The binder in this project covers a patch of its target that is rich in arginine, with serine, histidine, asparagine and leucine filling the spaces between the positive charges. The target is a class I SAM-dependent methyltransferase from the Rhizobium/Agrobacterium group, one of a large family of enzymes that move a methyl group from S-adenosylmethionine onto another molecule. The binder is a small helical protein of 92 residues. Every structure here was computed, and so was every verdict on binding, read from the modelled complex and how confident its interface looked; nothing was measured in a lab.

Target sequence: MKLYESISFDEVHRNILDLLPEPPAAVLDIGAGSGRDAAALCVRGYVVTAVEPAKMLREEAARLHRELPIEWIEDSLPLLRRMGNRQFDLILISAVWMHLTKSTRRSAVHRLGRLLKPGGRVVVTFREGPADPIRAFSPVRLGEVLADSQSAGIQVIRQVEDPDRLERGKSQWTTVVLEKPL

Starting design: MSKKEKIKKLLEKYFKKFDKEVEEKLKKLDEDEKEELEDFAEFYKSLSFEDLDSGDYKGVILSIKDIAANDKIDNKISEKLIKKLKKVIEED

Backbone model:
């Protein structure tokens, strides 16, 4: 668990490692799936809340990582109802964004701005490309993310395009980092 | 009236109009869009009154700003409320 997941986390998130807050810090992992990122962050001393709406995935990830103090919650974008008025230093959203409609993405950016501490950051990773009716992808444009961030009063501080190495280079992945002002 | 009671009355008037607008919008939406708007409306109404009850008046304003940003909602009544809320909150 430890070595494989640590190597995978650093490789997957290589473009934002310098933007991680000093631990201990409150981290929200949205769409946690197998818990790979949540576990890697927890091992590094972060206080991790992992959100996964799919019951079977969430229960399996919780069992897999049962020795780590990760808070597992059934919740989802855009509303993150169970987060209430909690605030985080870092929010990770990997490969969830393209599943939202354009309208719900705008609501999600506003909601995320509410869940950030001052100076807190959101890392959004999404695939750019055509709609996929089987996967229910809605196309994501970088300009859309920039506009929604401006509307929510949070700043884009980084944007990076990266070939999809995990899916054998067939598409382009974009990482955007948003930051809430002080 | 206290600051809290003034804000409560403003929110009650606003959400009465808001609920009416949502009912009208729902008539024009497909089933997925209906569910999205219903969930949105329920959440922000609840959050607004939770913030009020806890005395988080900045939180109340933020919730109304988030409502105003939804592209299915006419933002005019939200902008009017935000102006009134700022006046009440900033009174000494």
């Amino acid at each position: 668990m430890k070595l494989y997941e640590s190597i995978s986390f650093d490789e997957v998130h290589r473009n934002i490692l310098d933007l991680l807050p000093e631990p201990p810090a409150a981290v929200l992992d949205i769409g946690a799936g197998s818990g790979r990122d949540a576990a890697a962050l927890c091992v590094r001393g972060y206080v991790v809340t992992a959100v996964e709406p799919a019951k079977m995935l969430r229960e399996e990830a919780a069992r897999l990582h049962r020795e780590l103090p990760i808070e597992w919650i059934e919740d989802s974008l855009p509303l993150l109802r169970r987060m209430g008025n909690r605030q985080f230093d870092l929010i990770l959203i990997s490969a969830v964004w393209m599943h939202l409609t354009k309208s719900t993405r705008r609501s999600a950016v506003h909601r995320l701005g509410r869940l950030l501490k001052p100076g807190g950051r959101v890392v959004v990773t999404f695939r750019e490309g055509p709609a996929d009716p089987i996967r229910a992808f809605s196309p994501v444009r970088l300009g859309e993310v920039l506009a929604d961030s401006q509307s929510a009063g949070i700043q884009v501080i980084r944007q990076v395009e990266d070939p999809d190495r995990l899916e054998r280079g067939k598409s382009q992945w974009t990482t955007v980092v948003l930051e809430k002002p002080l | 009236m206290s600051k809290k009671e003034k804000i409560k009355k403003l929110l009650e008037k606003y959400f009465k109009k808001f609920d009416k607008e949502v009912e009208e919008k729902l008539k024009k939406l497909d089933e997925d869009e209906k569910e999205e708007l219903e969930d949105f409306a329920e959440f922000y109404k609840s959050l607004s009154f939770e913030d009020l009850d806890s005395g988080d008046y900045k939180g109340v304003i933020l919730s109304i700003k988030d409502i105003a940003a939804n592209d299915k909602i006419d933002n005019k009544i939200s902008e009017k409320l935000i102006k009134k809320l700022k006046k009440v909150i900033e009174e000494d």

Most of the starting contacts came from the binder's second and third helices. On helix 2, Asp39 made a hydrogen bond through its backbone to the target's Arg81, and Glu42 formed a salt bridge with the same arginine. Phe43 lay against the target's Leu79, Arg81 and Arg111. Further along, Leu47 rested on the target's Arg114, while Asp51 formed a salt bridge with Arg114 and a hydrogen bond to Asn85. On helix 3, Leu62 and Ser63 also met Arg114, and Ala69 sat against His110 with its backbone hydrogen-bonded to Arg106. In the loop that follows, Asp71 and Lys72 both hydrogen-bonded to the target's Ser103. Each design below changed one or two binder residues in the best version so far, called the parent.

The first design put glutamate in place of Leu47, on helix 2. Its affinity for the target was estimated to be far lower than the parent's, so the starting design stayed the parent. Leu47 had rested on the target's Arg114, and the model could not place the glutamate variant with any confidence. A negative charge near an arginine sounds attractive, but Asp51 already paired with Arg114, and swapping a greasy side chain for a charged one may have cost more than it offered.

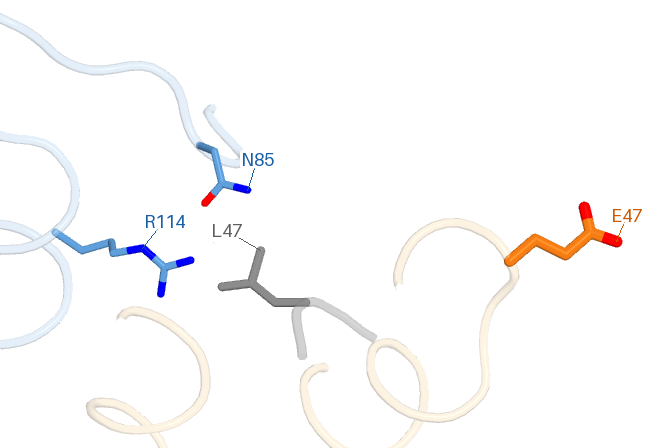
Glutamate (orange) in place of Leu47 (gray), laid onto the earlier design's pose, with the target's Asn85 and Arg114 in blue. Each close-up shows one of several predicted models, with close polar atoms joined by dashes; the text follows the consensus of the predictions, so the two can differ.

Next came isoleucine in place of Leu62, on helix 3, together with leucine in place of Lys72, in the loop after it. The predicted call was a large loss of binding, and the parent was kept. Leu62 had lain against Arg114 and Lys72 had hydrogen-bonded to Ser103; neither contact could be read reliably in the new model. Leucine has no polar group to replace lysine's hydrogen bond, which may have hurt, but the pair was tested together and the blame can't be divided.

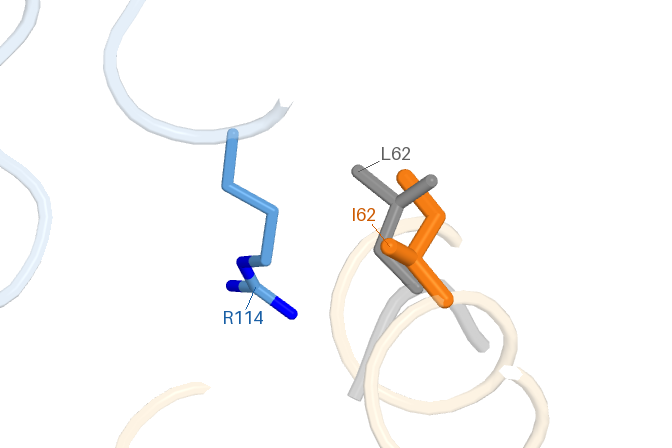
Isoleucine in place of Leu62, beside the target's Arg114.

Another pair followed: asparagine in place of Asp51 on helix 2, and glycine in place of Ala69 near the end of helix 3. Taken together, they appeared to disfavor binding strongly, and the parent did not change. Asp51 had bridged to Arg114 and hydrogen-bonded to Asn85, while Ala69 had touched His110 and used its backbone to reach Arg106. The modelled complex was too uncertain to show which of these survived. Asparagine gives up a charge and glycine tends to loosen a helix, so either could have been responsible.

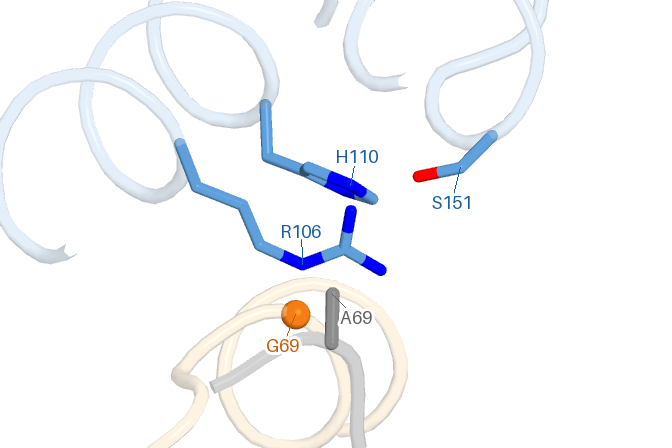
Glycine in place of Ala69, with the target's Arg106, His110 and Ser151.

Arginine in place of Ala69 was then tried alone. It was flagged as probably much looser than the parent, which again stayed as it was. Alanine is small and uncharged, and it had fitted against His110 beside Arg106. Arginine is long and positive, so crowding and repulsion from the target's own arginine are both plausible causes, though the interface was predicted too poorly to confirm either.

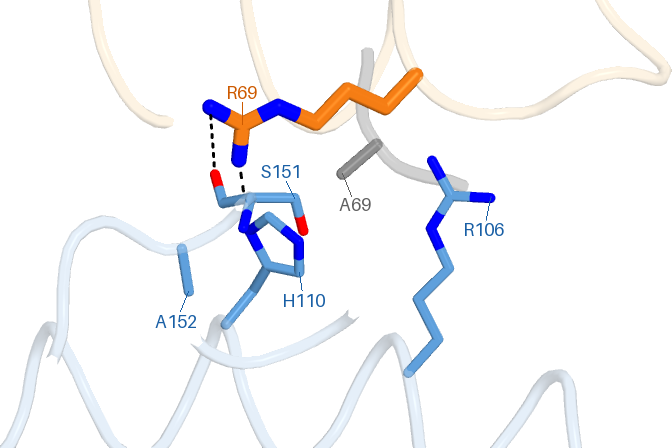
Arginine in place of Ala69, with the target's Arg106, His110, Ser151 and Ala152.

The next design carried threonine in place of Asp39 and tyrosine in place of Asp51, both on helix 2. Against the parent, the pair underperformed badly in the predictions and was dropped. Asp39 had met Arg81 through its backbone, and Asp51 had served both Asn85 and Arg114. The two mutations removed two negative charges from a helix facing several arginines, which may be part of the story, but no dependable interface came out of the model and the two effects can't be separated.

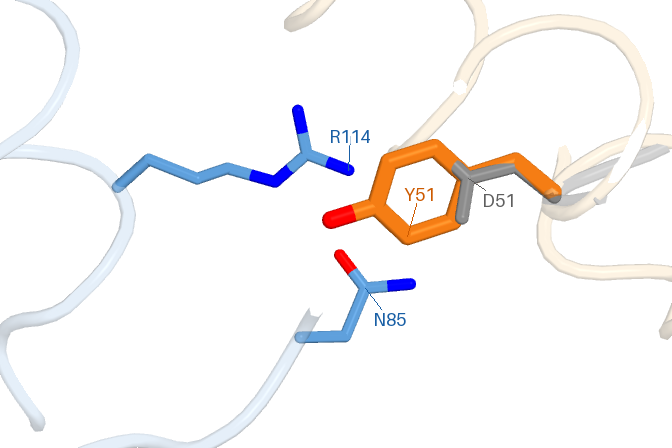
Tyrosine in place of Asp51, laid onto the earlier design's pose, with the target's Asn85 and Arg114.

Position 47 came up again, this time with phenylalanine in place of Leu47. The variant's affinity was estimated to be far below the parent's, and the starting design was still the one to beat. Phenylalanine is as greasy as leucine, so loss of hydrophobic character can't explain this result. Its larger, flat ring may simply have been a poor fit where leucine had sat against Arg114, but the model gave no trustworthy contacts to check.

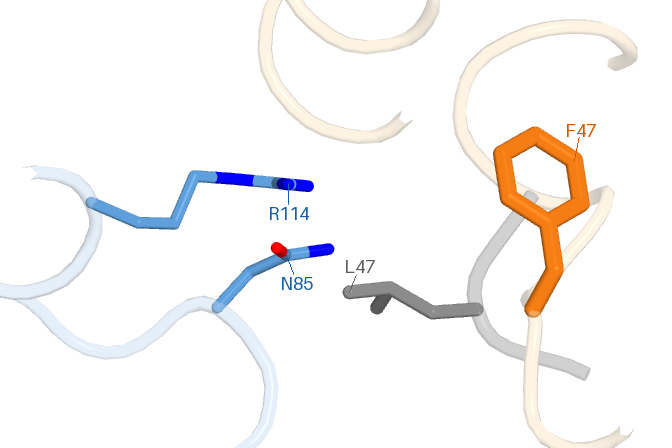
Phenylalanine in place of Leu47, laid onto the earlier design's pose, with the target's Asn85 and Arg114.

Asparagine in place of Asp51 was then tested without a partner. The predicted call was better binding, and this design became the new parent. Asn51 kept the hydrogen bond to Asn85 but gave up the salt bridge with Arg114. Asp66, on helix 3, now lay against Arg114 and formed a salt bridge with it, while Leu47 and Ser63 lost their contacts with that arginine. The charge pairing seems to have moved to another residue rather than vanished, which may be why losing Asp51's charge was tolerated. The result also suggests that glycine at 69 was the harmful half of the earlier pair.

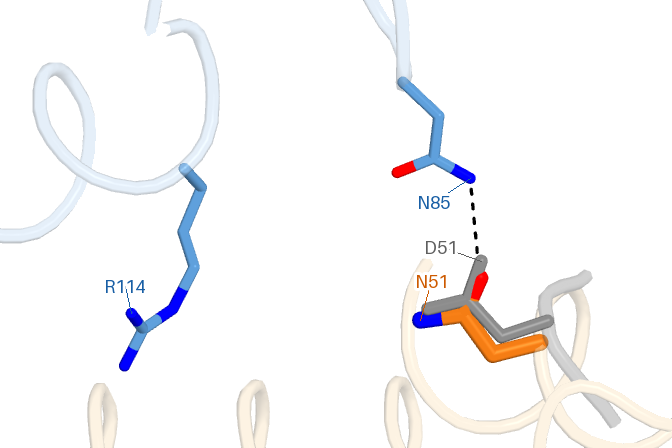
Asparagine in place of Asp51, with the target's Asn85 and Arg114.

Two helix 3 positions changed next, with asparagine in place of both Asp66 and Ala69. Taken together, the mutations appeared to disfavor binding by a wide margin, and the parent with Asn51 was kept. In that parent, Asp66 bridged to Arg114 and hydrogen-bonded to His110, while Ala69 held its usual place by Arg106 and His110. Asparagine has no charge with which to rebuild the salt bridge, a likely cost, though the change at 69 may have added its own.

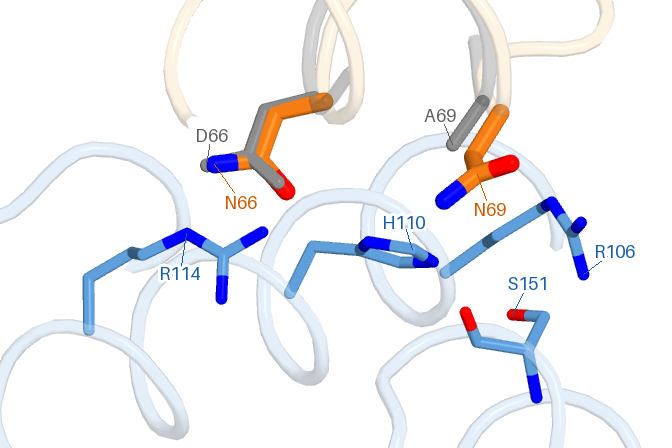
Asparagine in place of Asp66 and of Ala69, laid onto the earlier design's pose, with the target's Arg106, His110, Arg114 and Ser151.

Aspartate in place of Leu62 was flagged as probably indistinguishable from the parent, so it was not carried forward. The contacts did change: where leucine had only rested on Arg114, Asp62 formed a salt bridge with it and a hydrogen bond from its own backbone. Asp66 already supplied a negative charge to the same arginine, so a second one may have added little.

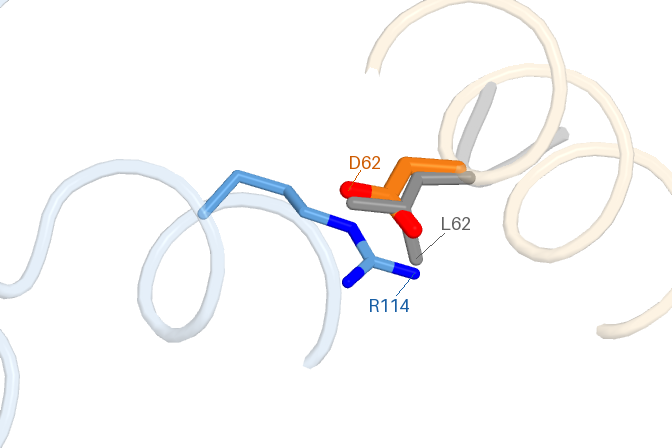
Aspartate in place of Leu62, beside the target's Arg114.

Methionine in place of Leu47 was then combined with threonine in place of Ala69. Set against the parent, this pair was predicted to do far worse, and it was discarded. Here the contacts could be read. Leu47 had made only slight contact with Asn85, and Met47 brushed Gly84, Asn85 and Arg111. Thr69 still sat against Arg106 and His110, but the backbone hydrogen bond to Arg106 was gone, and so was a salt bridge between Asp39 and Arg81. Those lost polar contacts fit a weaker prediction, without showing which mutation caused them.

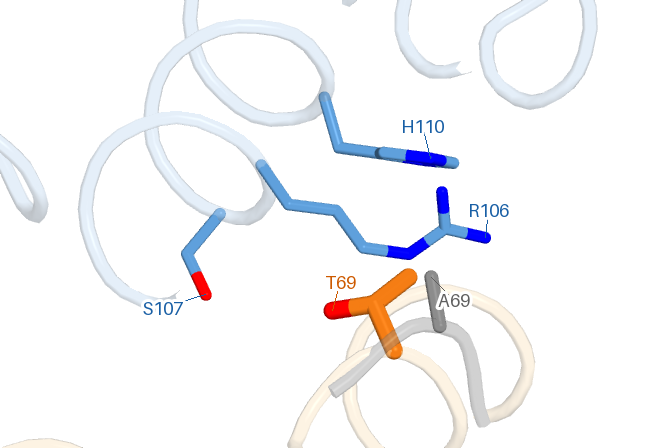
Threonine in place of Ala69, with the target's Arg106, Ser107 and His110.

Aspartate in place of Leu62 returned, now with tyrosine in place of Leu81 on helix 4. The affinity of this variant was estimated to be higher than the parent's, and it became the new parent. Asp62 again formed its salt bridge with Arg114. The binder's Lys58 also came close to Arg114, a pairing of like charges that would not be expected to help. Residue 81 had no steady contact with the target before or after, and Asp62 alone had been about neutral, so the contacts don't explain the gain.

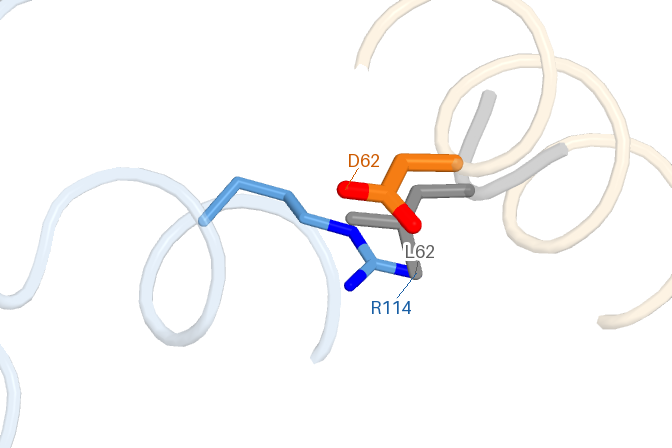
Aspartate in place of Leu62, beside the target's Arg114.

The next pair was asparagine in place of Asp56, in the loop before helix 3, and valine in place of Ile61 on that helix. The predicted call was again better binding, and this design took over as the parent. Residue 56 made only marginal contact with Asn85 in both versions, and residue 61 had no lasting contact in either. The one visible change was a loss, the hydrogen bond from Asp71 to Ser103. The interface gives no reason for the improvement, and the two mutations were never separated.

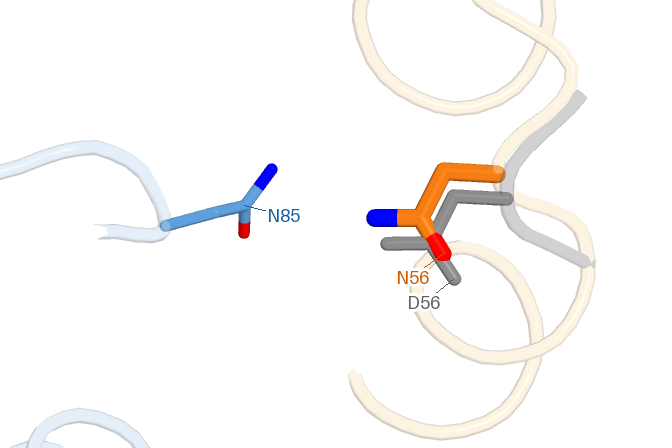
Asparagine in place of Asp56, near the target's Asn85.

Tryptophan was then placed at two helix 3 positions, in place of Asp62 and of Asp66. The double change appeared to disfavor binding heavily, and the parent held. Both aspartates had formed salt bridges with Arg114. Tryptophan can stack on an arginine, but it can't offer a negative charge, and losing both acids at once is a plausible reason for the drop.

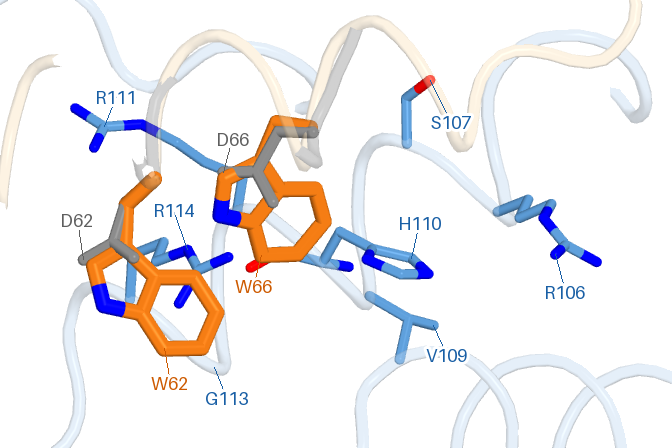
Tryptophan in place of Asp62 and of Asp66, laid onto the earlier design's pose, with the target's Arg106, Ser107, Val109, His110, Arg111, Gly113 and Arg114.

A follow-up kept Asp62 and made only the other change, tryptophan in place of Asp66. It was flagged as probably far looser than the parent, which was retained. So the change at 66 was enough by itself to spoil the prediction, even with Asp62 still there to face Arg114. The loss of charge, the bulk of the ring, or both could be behind it.

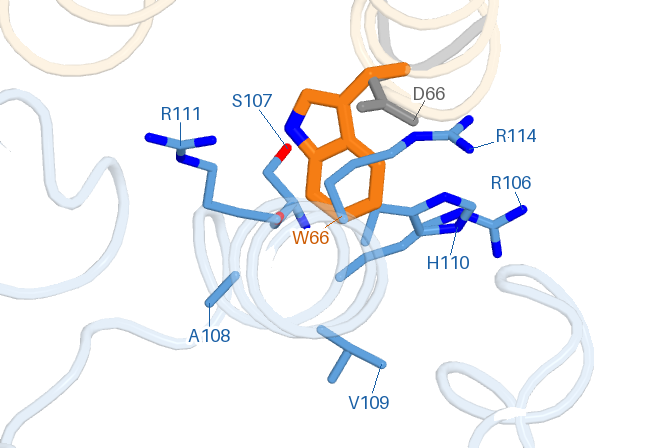
Tryptophan in place of Asp66, laid onto the earlier design's pose, with the target's Arg106, Ser107, Ala108, Val109, His110, Arg111 and Arg114.

Glutamate in place of Asp39 was paired with leucine in place of Ile77 on helix 4. This pair roughly matched the parent in the predictions, and the parent was not replaced. Asp39 had hydrogen-bonded to Arg81 through its backbone; Glu39 lost that bond and only grazed Leu79 and Arg81. Residue 77 had no steady contact either way. Keeping a negative charge near Arg81 may have softened the loss.

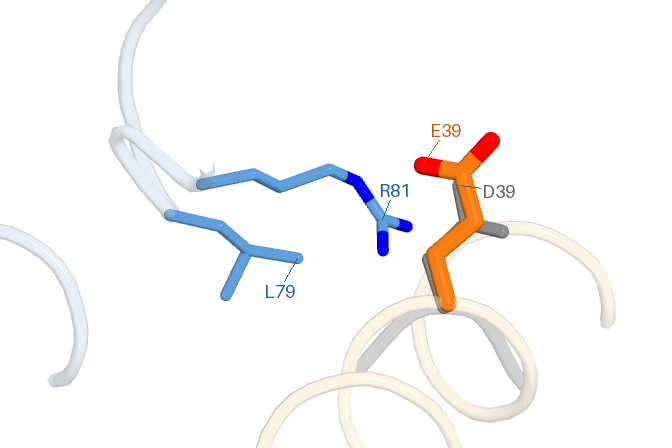
Glutamate in place of Asp39, with the target's Leu79 and Arg81.

Position 39 changed again, with tryptophan in place of Asp39 and histidine in place of Asn56. The estimated affinity fell far below the parent's, and the parent stayed. The backbone link from residue 39 to Arg81 and the light touch of residue 56 on Asn85 could no longer be made out with confidence. Tryptophan is much larger than aspartate and carries no charge, so it may have suited this spot poorly, though histidine may also have contributed.

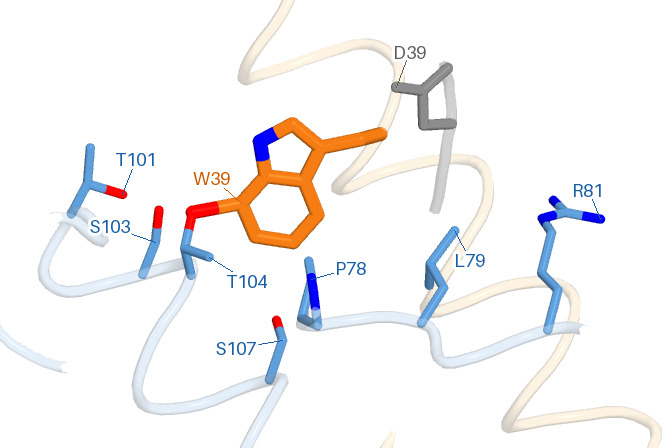
Tryptophan in place of Asp39, with the target's Pro78, Leu79, Arg81, Thr101, Ser103, Thr104 and Ser107.

Then came tyrosine in place of Asp62. The predicted call was much weaker binding, and Asp62 was kept. Tyr62 still lay against Arg114 but lost the salt bridge. Asp71 regained its hydrogen bond to Ser103, and Lys58 no longer crowded Arg114, yet neither change rescued the design. The missing charge may matter, but uncharged leucine had scarcely differed from aspartate here in an earlier parent, so the bulk of the ring may count too.

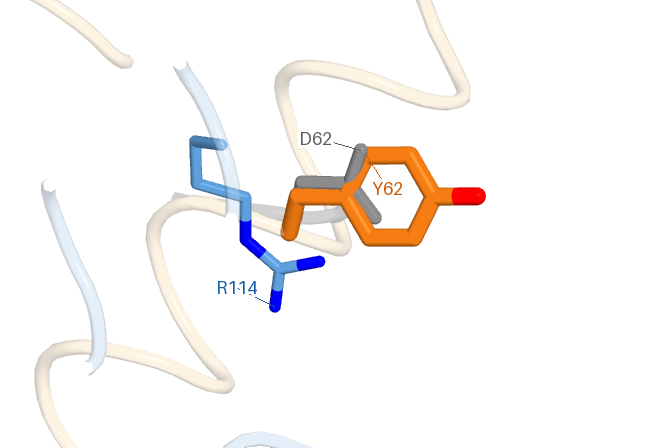
Tyrosine in place of Asp62, beside the target's Arg114.

Leucine in place of Asp39 was tried by itself. Taken on its own, it appeared to disfavor binding strongly, and the parent was unchanged. Asp39 had reached Arg81 through its backbone, which leucine also has, so the side chain probably matters as well. Leucine is close to aspartate in size but has no charge, which points to the acid as the feature worth keeping beside Arg81.

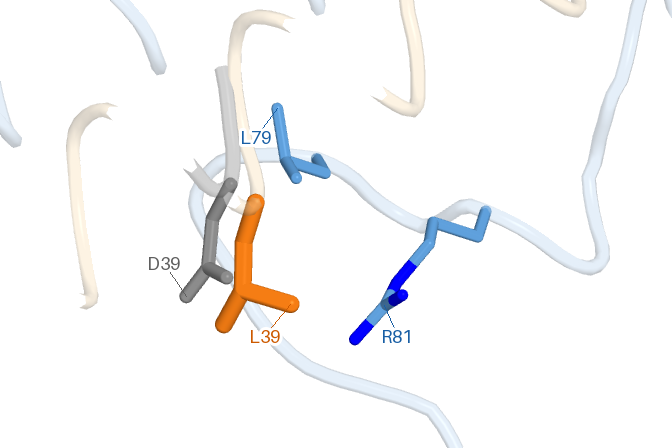
Leucine in place of Asp39, with the target's Leu79 and Arg81.

That left the parent as the best design overall, and it was predicted to bind far better than the starting one. It differs from the start by Asn51, Asn56, Val61, Asp62 and Tyr81.

Final design: MSKKEKIKKLLEKYFKKFDKEVEEKLKKLDEDEKEELEDFAEFYKSLSFENLDSGNYKGVVDSIKDIAANDKIDNKISEKYIKKLKKVIEED

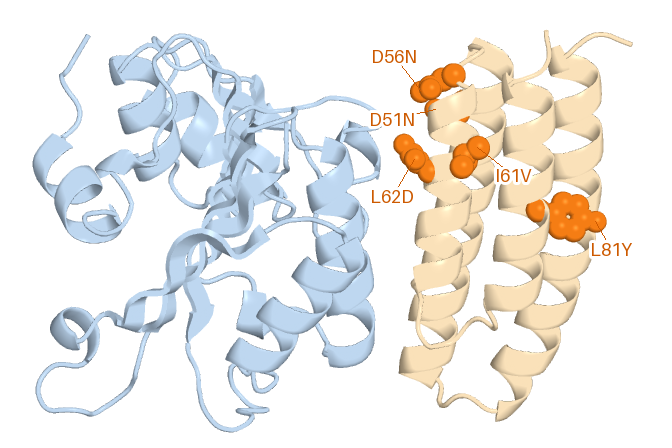
The whole final complex, with the target in pale blue, the binder in pale orange, and the side chains that differ from the start as orange spheres.

What the predictions favor against this target is a binder that answers its arginines with well-placed acids. In the final model, Asp62 and Asp66 on helix 3 both form salt bridges with the target's Arg114. Position 66 looks the stricter of the two: tryptophan there was enough to ruin the prediction, and asparagine failed too, though alongside a change at 69. Position 62 accepted leucine or aspartate about equally in one parent, while tyrosine was strongly disfavored in a later one.

On helix 2, Glu42 bridges to Arg81, and position 39 beside it seems to want a small or medium acid. Aspartate was best, glutamate came out about level in a pair, and leucine alone did badly. Threonine and tryptophan also failed there, each with a partner. Phe43 lies against Leu79, Arg81 and Arg111, Phe40 against Ser107, and Glu36 hydrogen-bonds to Thr101 and Ser103; none of these three was varied, so their importance is only inferred from the contacts.

Position 51 favors asparagine, which keeps the hydrogen bond to Asn85 while helix 3 handles Arg114. Position 47 is best left as leucine, since glutamate and phenylalanine each did much worse and methionine failed in a pair. Position 69 favors alanine, small enough to sit by His110 while its backbone reaches Arg106. Arginine failed there alone, and glycine, asparagine and threonine failed in combinations.

The things to avoid, then, are bulky aromatic rings in place of the acids that face Arg81 and Arg114, and added positive charge near Arg106. The gains that came with Tyr81, and with Asn56 and Val61, are worth keeping but hard to generalize, because the contacts don't account for them.